# Side-chain changes in a minibinder for a GAF domain

How can a small helical protein cover exposed hydrophobic side chains while accommodating the charged and polar groups around them? This site on a GAF domain-containing protein from Paenibacillaceae poses that problem, mixing leucine and phenylalanine with aspartate, lysine and asparagine. All structures and outcomes here are computed predictions, and no binding has been measured.

Target sequence: MEQLPLLFEELSRLTGVPDIAYHQIVEGHLEPVLKTKTDHLGIEKWKQTHAANPVYIENDKLLQSIIARPHTAVVQDVKNDPRSVDEFFLFGIDSIMILPVVEEGTVEGIVVVASIGQLHYFGQEEIQRAERLVEQYRSVFQILG

Starting minibinder, 72 residues: GEMEELLRLEDAYVRSFSEMRRLKRAGDLAGMLRVLQRFVDYAQGKIDNSRSAVVRQQAREYIRNLRLFAAQ

Co-folded model of the target and the binder:
């Protein structure tokens, strides 16, 4: 747990995006685990909001595609991309990068880098560096899983 | 206080989002827009009257978020 905030700090430094979160995939839905401290309402309200509005894999084609063939998904402009899901709007996300955490070919969770209130362009090199960071923290995710 | 205002505002926001999503999925776009307008009216009241700059800014962002959601 204490190592996950370090990953978030590194991802934020790399991208300039302060809103980072981790979700586990549990029984067909996303389970919120941790996020950066970037708002007044905090992690407990964030978890309550997710509990009231669960992200079910069966209803989320973007997440289905990530799970079926693990890859980093990037939505550069949420309001104009047909892949955008309802929850992106609930949280005010304008651009998002979703990095799968993969254990033996199975996506066990996702790391989310979310630009809220403004667009952020995720370039190829930035994406690749973010992927390497997530891989460097593999042992942390294995303990969580 | 400021925290109490933020919690009430957030609660109203999440309920509005959930109801708008339900109506949108059911094809009741007029109903969805009525829920949006009710939230906008409530949140505009916070923008106009709250002494907290944080509450006022959050109300503006929630309106923006719901309008974008409605347009999808």
């Amino acid at each position: 747990m204490e190592q996950l905030p370090l990953l978030f700090e590194e991802l934020s430094r790399l991208t300039g995006v302060p809103d980072i979160a981790y979700h586990q995939i549990v029984e067909g839905h996303l389970e919120p685990v941790l996020k950066t401290k970037t708002d007044h309402l905090g992690i407990e309200k964030w978890k309550q909001t997710h509990a009231a509005n669960p992200v079910y894999i069966e209803n989320d084609k973007l997440l289905q595609s990530i799970i079926a063939r693990p890859h980093t998904a990037v939505v550069q402009d949420v309001k104009n991309d047909p892949r955008s899901v309802d929850e992106f709007f609930l949280f005010g996300i304008d651009s998002i990068m979703i990095l799968p955490v993969v254990e033996e070919g199975t996506v066990e969770g996702i790391v989310v880098v979310a630009s809220i209130g403004q667009l952020h362009y995720f370039g190829q090199e930035e994406i690749q560096r973010a992927e390497r960071l997530v891989e460097q923290y593999r042992s942390v995710f294995q303990i969580l899983g | 206080g400021e925290m109490e205002e933020l919690l009430r505002l957030e609660d109203a926001y999440v309920r509005s989002f959930s109801e708008m999503r339900r109506l949108k999925r059911a094809g009741d776009l007029a109903g969805m827009l009525r829920v949006l307008q009710r939230f906008v009216d409530y949140a505009q009241g916070k923008i106009d009257n709250s002494r907290s700059a944080v509450v006022r800014q959050q109300a503006r962002e929630y309106i923006r978020n719901l309008r974008l959601f409605a347009a999808q």

The binder meets the target mainly through helices 1 and 3. Each design makes one change to the binder and is compared with the running best, which is initially the starting sequence.

## Phe17Val

Does Phe17Val make the binder stick better to the target? No, it makes predicted binding far worse. Phe17, on helix 1, rests against the target's Asp86 and Leu90, and with valine there the binder has no reliable placement. A short, branched side chain probably cannot fill the space that the ring occupies.

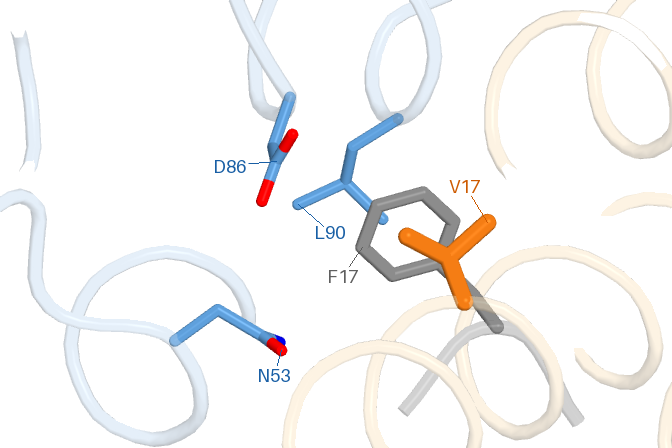
Phe17Val, with the old side chain in gray, the new one in orange, and target residues Asn53, Asp86 and Leu90 in blue. Throughout, dashed lines are the polar contacts of just the one model drawn; the description keeps to bonds found in a majority of the models.

## Arg25His

Does the Arg25His design outperform the running best? Yes, it is predicted to bind better, and the change is carried forward. On helix 1, a salt bridge to the target's Asp86 gives way to a hydrogen bond with the same residue, while binder Leu68 gains contact with target Lys79. The more compact histidine may satisfy the aspartate while letting helix 3 settle closer.

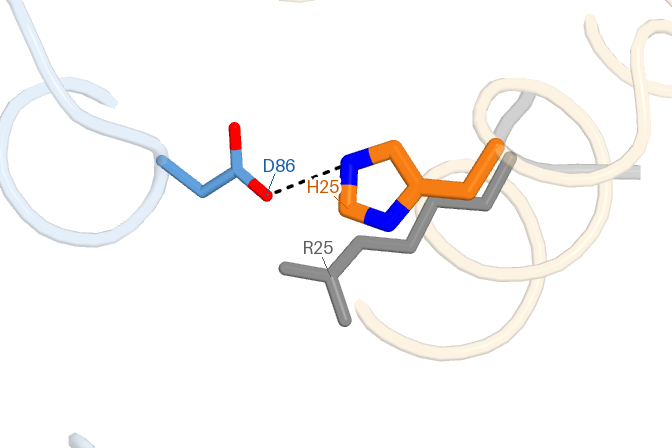
Arg25His beside target Asp86.

## Arg64Ala

Is the Arg64Ala design a stronger binder? No, it is modelled as a much weaker one. Arg64, on helix 3, forms a salt bridge with the target's Asp94, whereas alanine makes no lasting contact. Elsewhere, binder Leu7 loses touch with target Lys45, and binder Arg21 moves its hydrogen bond from target Asn53 to the backbone of target Pro54. The missing charge pair is the likeliest cause.

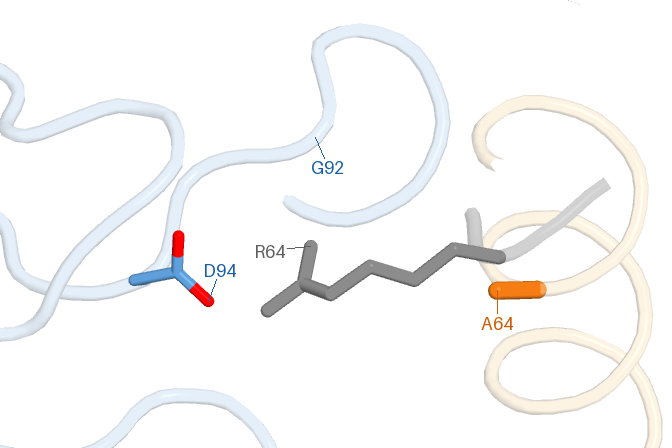
Arg64Ala with target Gly92 and Asp94.

## Gln72Ser

How does binding shift, if at all, with Gln72Ser? It shifts upward in the prediction, and this design, which retains His25, becomes the running best. Residue 72 ends the binder in a loop and lies against the target's Phe89 as either glutamine or serine. A small polar side chain may be easier to accommodate, but the contacts do not explain the gain.

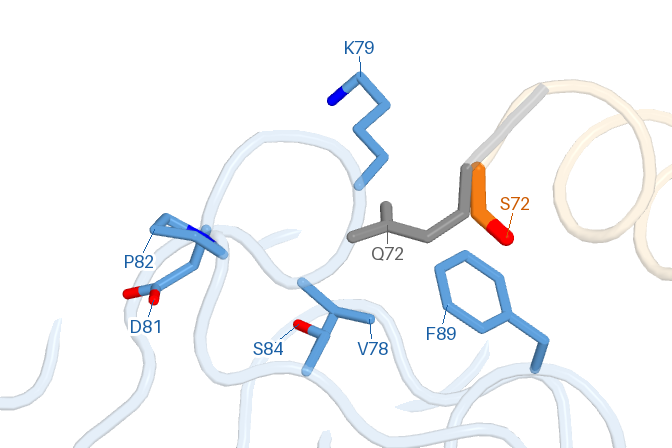
Gln72Ser with target Val78, Lys79, Asp81, Pro82, Ser84 and Phe89.

## Phe69Ala

Would Phe69Ala make the binder better? Probably not; its predicted binding is far worse. The Phe69 ring on helix 3 meets both Asp86 and Phe89 of the target, while alanine reaches only Phe89. Binder His25 also loses its hydrogen bond to target Asp86, and a new contact between binder Phe17 and target Phe89 does not compensate. The ring seems both to bury surface and to support the neighboring polar interaction.

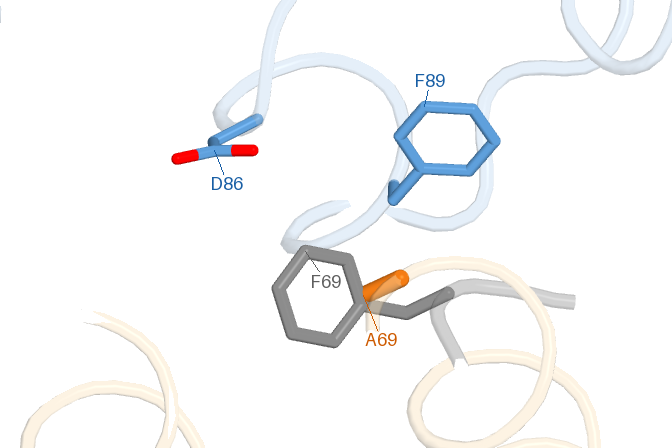
Phe69Ala beside target Asp86 and Phe89.

## Arg64Leu

Does Arg64Leu help the binder hold the target? No, computed binding falls sharply. Leucine gives up the salt bridge from helix 3 to the target's Asp94 and finds no stable contact in its place. Since alanine and leucine both suit a helix and both fare badly, the position probably needs arginine's positive charge and reach, which hydrophobic bulk cannot replace.

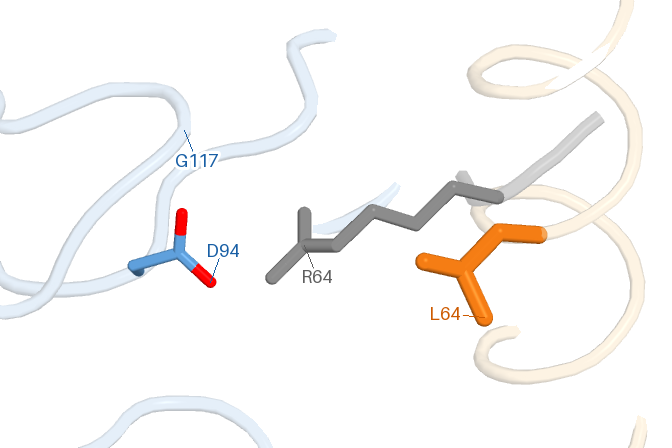
Arg64Leu with target Asp94 and Gly117.

## Arg21Tyr

Does the Arg21Tyr design outperform the running best? No, it is predicted to underperform by a wide margin. In the running best, Arg21 on helix 1 lies against the target's Asp86; with tyrosine, the arrangement of the complex becomes uncertain. A flexible, positive side chain plausibly suits this acidic neighborhood better than a rigid, neutral ring.

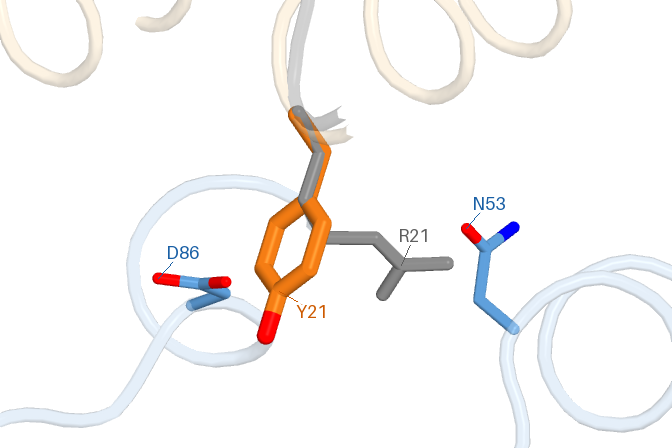
Arg21Tyr laid onto the earlier design's pose, with target Asn53 and Asp86.

## Tyr13Ala

Is the Tyr13Ala design a stronger binder? No, it is expected to bind about as well, so tyrosine stays. Tyr13, on helix 1, leans on the target's Leu90 and hydrogen-bonds to its backbone. Alanine only grazes that residue, but binder Asn65 picks up a hydrogen bond to the same backbone, which may offset the loss.

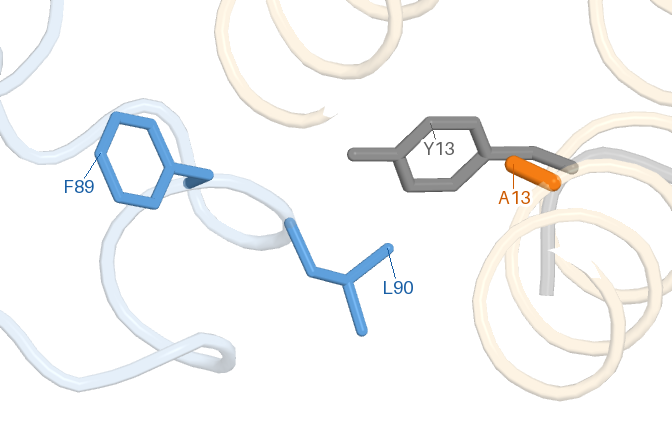
Tyr13Ala near target Phe89 and Leu90.

## Val14Ile

How does binding shift, if at all, with Val14Ile? Predicted binding hardly moves, and valine is retained. Val14, on helix 1, just brushes the target's Thr49 and Asn53. Isoleucine's extra carbon brings firmer contact with that threonine, but apparently buries too little additional surface to matter.

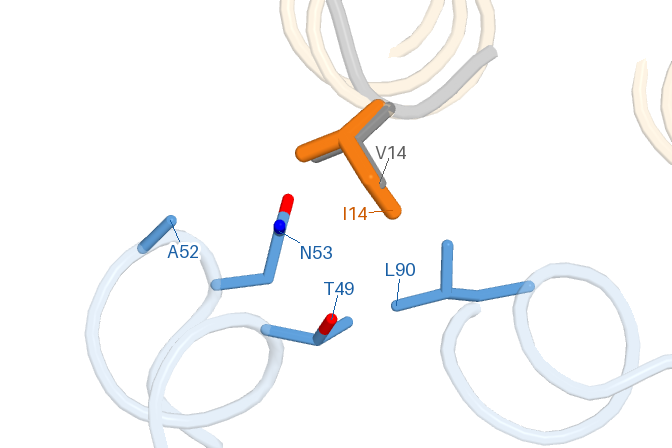
Val14Ile with target Thr49, Ala52, Asn53 and Leu90.

## Glu10Asp

Would Glu10Asp make the binder better? Probably, yes: predicted binding improves, and Asp10 joins His25 and Ser72 in the running best. From helix 1, either acid sits against the target's Leu41 and Lys45 and forms a salt bridge with the lysine. Aspartate lacks glutamate's hydrogen bond to target Thr49, so the contacts alone do not account for the gain. A shorter side chain may give up less freedom of movement on binding.

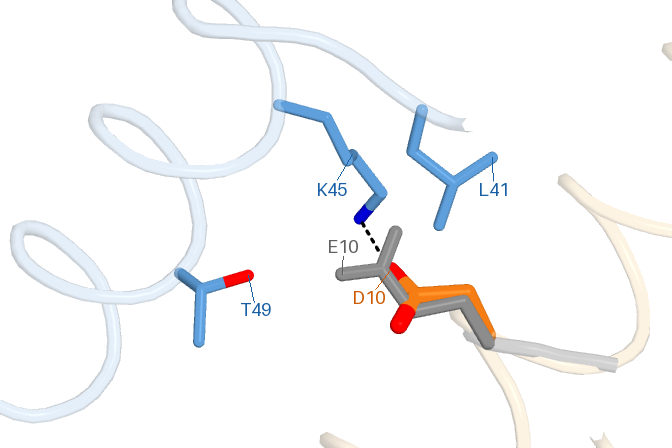
Glu10Asp with target Leu41, Lys45 and Thr49.

## Ser72Trp

Does Ser72Trp make the binder stick better? No, modelled binding stays roughly where it is, and serine remains. Tryptophan keeps the contact with the target's Phe89 and spreads over its Lys79, Asp81, Pro82 and Ser84, while binder Arg64 gains contact with target Gly117. Covering this largely polar patch from a mobile chain end may cost as much as it returns.

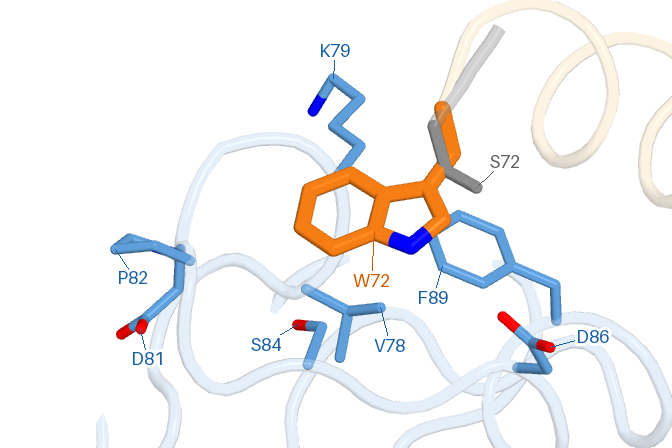
Ser72Trp with target Val78, Lys79, Asp81, Pro82, Ser84, Asp86 and Phe89.

## Phe17Lys

Does the Phe17Lys design outperform the running best? No, it falls far short in the prediction. Phe17 now nestles among the target's Asn53, Asp86 and Leu90, and lysine leaves no dependable model of the bound state. Although lysine could in principle pair with the aspartate, it fares badly just as valine does, suggesting that this part of helix 1 needs a broad nonpolar side chain.

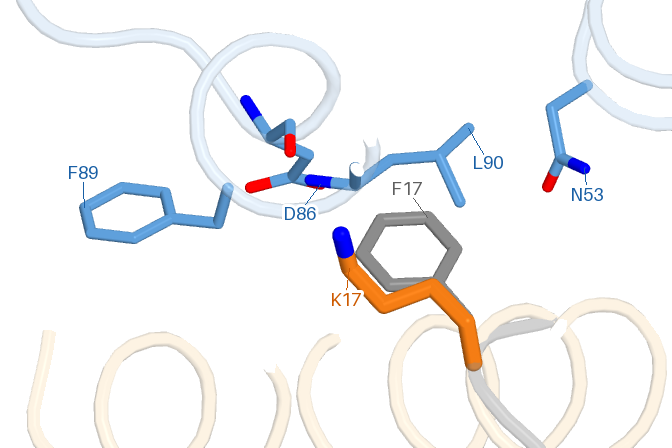
Phe17Lys laid onto the earlier design's pose, with target Asn53, Asp86, Phe89 and Leu90.

## Leu6Phe

Is the Leu6Phe design a stronger binder? No, it is predicted to be weaker. Leu6, early in helix 1, contacts the target's His40, and phenylalanine reaches target Leu41 as well. However, binder Leu7 loses its own contact with that leucine, and binder Asp10 no longer fits snugly against target Lys45. The larger ring appears to displace its neighbors.

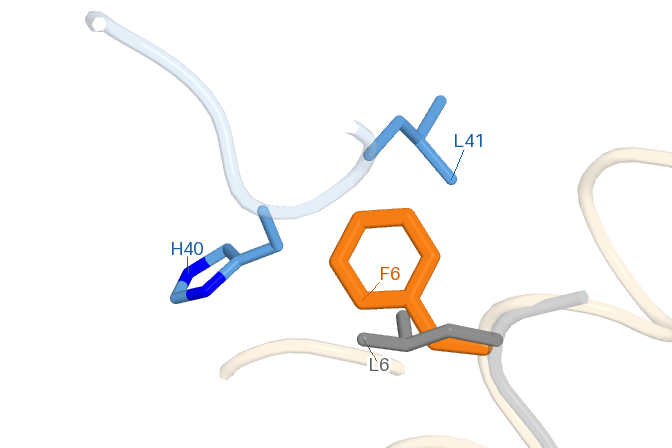
Leu6Phe beside target His40 and Leu41.

## Tyr13Lys

How does binding shift, if at all, with Tyr13Lys? Computed binding shows no real shift, so the running best stands. Like tyrosine, lysine lies along the target's Leu90 and hydrogen-bonds to its backbone, as its hydrocarbon stem and donor tip allow. Together with the alanine result, this suggests that the binder does not need a ring at position 13.

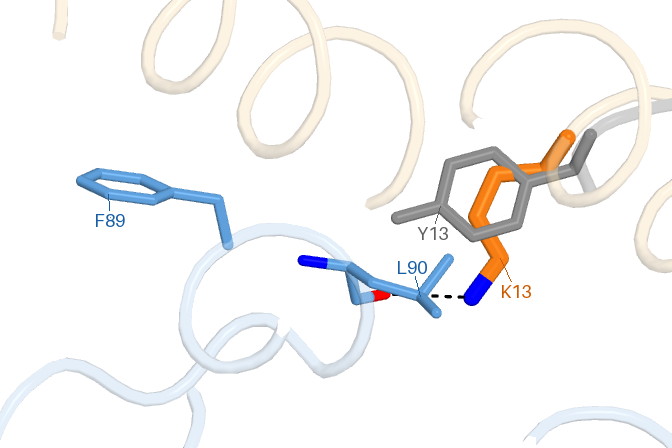
Tyr13Lys near target Phe89 and Leu90.

## Asp10Asn

Would Asp10Asn make the binder better? Probably not; predicted binding looks unchanged, and aspartate stays. Asparagine still rests on the target's Leu41 and Lys45 but forms no salt bridge, and binder Leu7 loses contact with that lysine. Because a neutral residue of similar size does about as well, aspartate's advantage over glutamate probably comes from length, with charge mattering little.

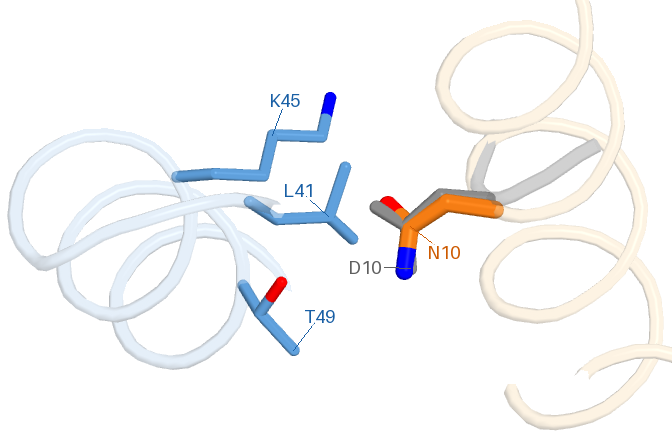
Asp10Asn with target Leu41, Lys45 and Thr49.

## Asp11Glu

Does Asp11Glu tighten the binder's hold on the target? No, expected binding stays about level, and the change is not kept. Asp11, on helix 1, forms a salt bridge with the target's Lys45, while the longer glutamate makes no persistent contact. That bridge may be worth little because binder Asp10 already pairs with the same lysine.

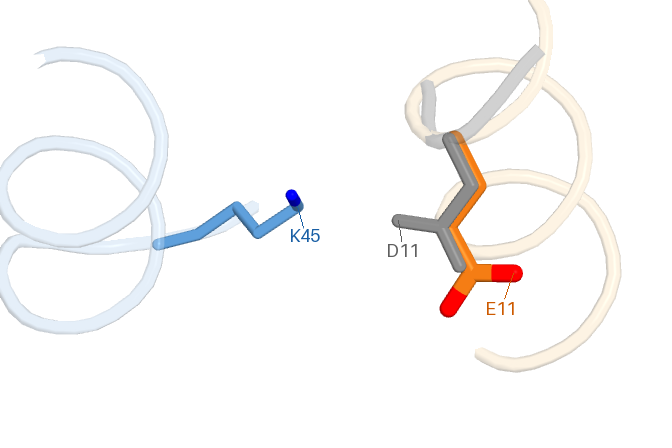
Asp11Glu near target Lys45.

## Tyr62His

Does the Tyr62His design outperform the running best? No, the two are predicted to perform alike, and tyrosine stays. Tyr62, on helix 3, only skims the target's Leu41, and histidine has no consistent contact with the target. Binder Tyr13 gains a hydrogen bond to the backbone of target Phe89, with no evident net benefit. Position 62 seems peripheral to the interface.

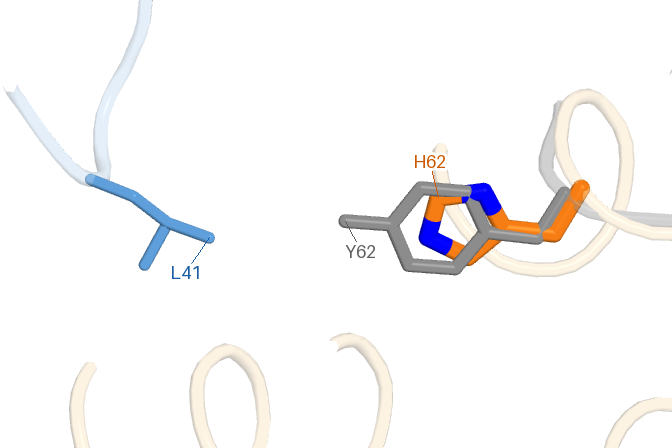
Tyr62His near target Leu41.

## Glu10Asp + Arg25His + Gln72Ser

The best design overall carries Glu10Asp + Arg25His + Gln72Ser. It is predicted to bind far better than the starting design, and its interface is modelled with confidence.

Final sequence: GEMEELLRLDDAYVRSFSEMRRLKHAGDLAGMLRVLQRFVDYAQGKIDNSRSAVVRQQAREYIRNLRLFAAS

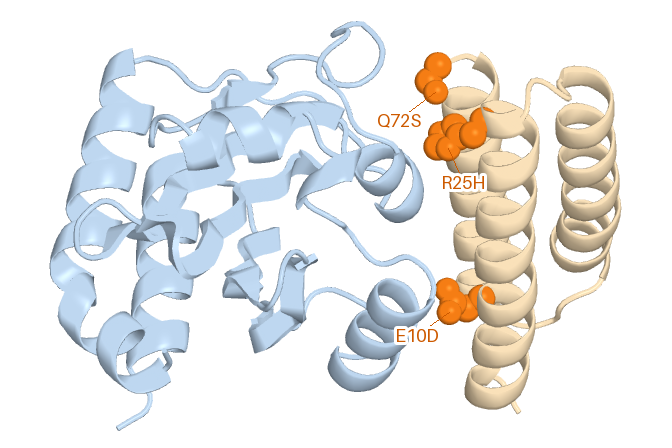
The whole final complex, with the target in pale blue, the binder in pale orange, and the side chains that differ from the start as orange spheres.

## What this target wants from a binder

The predictions favor an aromatic core, with binder Phe17 and Phe69 covering the target's Asp86, Phe89 and Leu90 between them. They also favor long, positive side chains facing the acids, with binder Arg21 against target Asp86 and binder Arg64 paired with target Asp94. These positions appear to carry the interface, since every replacement tried there brings a large predicted loss.

Around that core, the predictions favor compact polar residues on the binder: histidine at 25 to hydrogen-bond with target Asp86, aspartate or asparagine at 10 beside target Leu41 and Lys45, and serine at 72, although tryptophan does about as well there. Binder positions 11, 13, 14 and 62 tolerate the changes tried without improving.

The predictions argue against removing either core ring, replacing Arg21 or Arg64 with the neutral residues tried, or enlarging binder Leu6 to phenylalanine. They also caution against adding contacts for their own sake: a wider footprint can leave predicted binding unchanged, while each change carried forward shortens a side chain.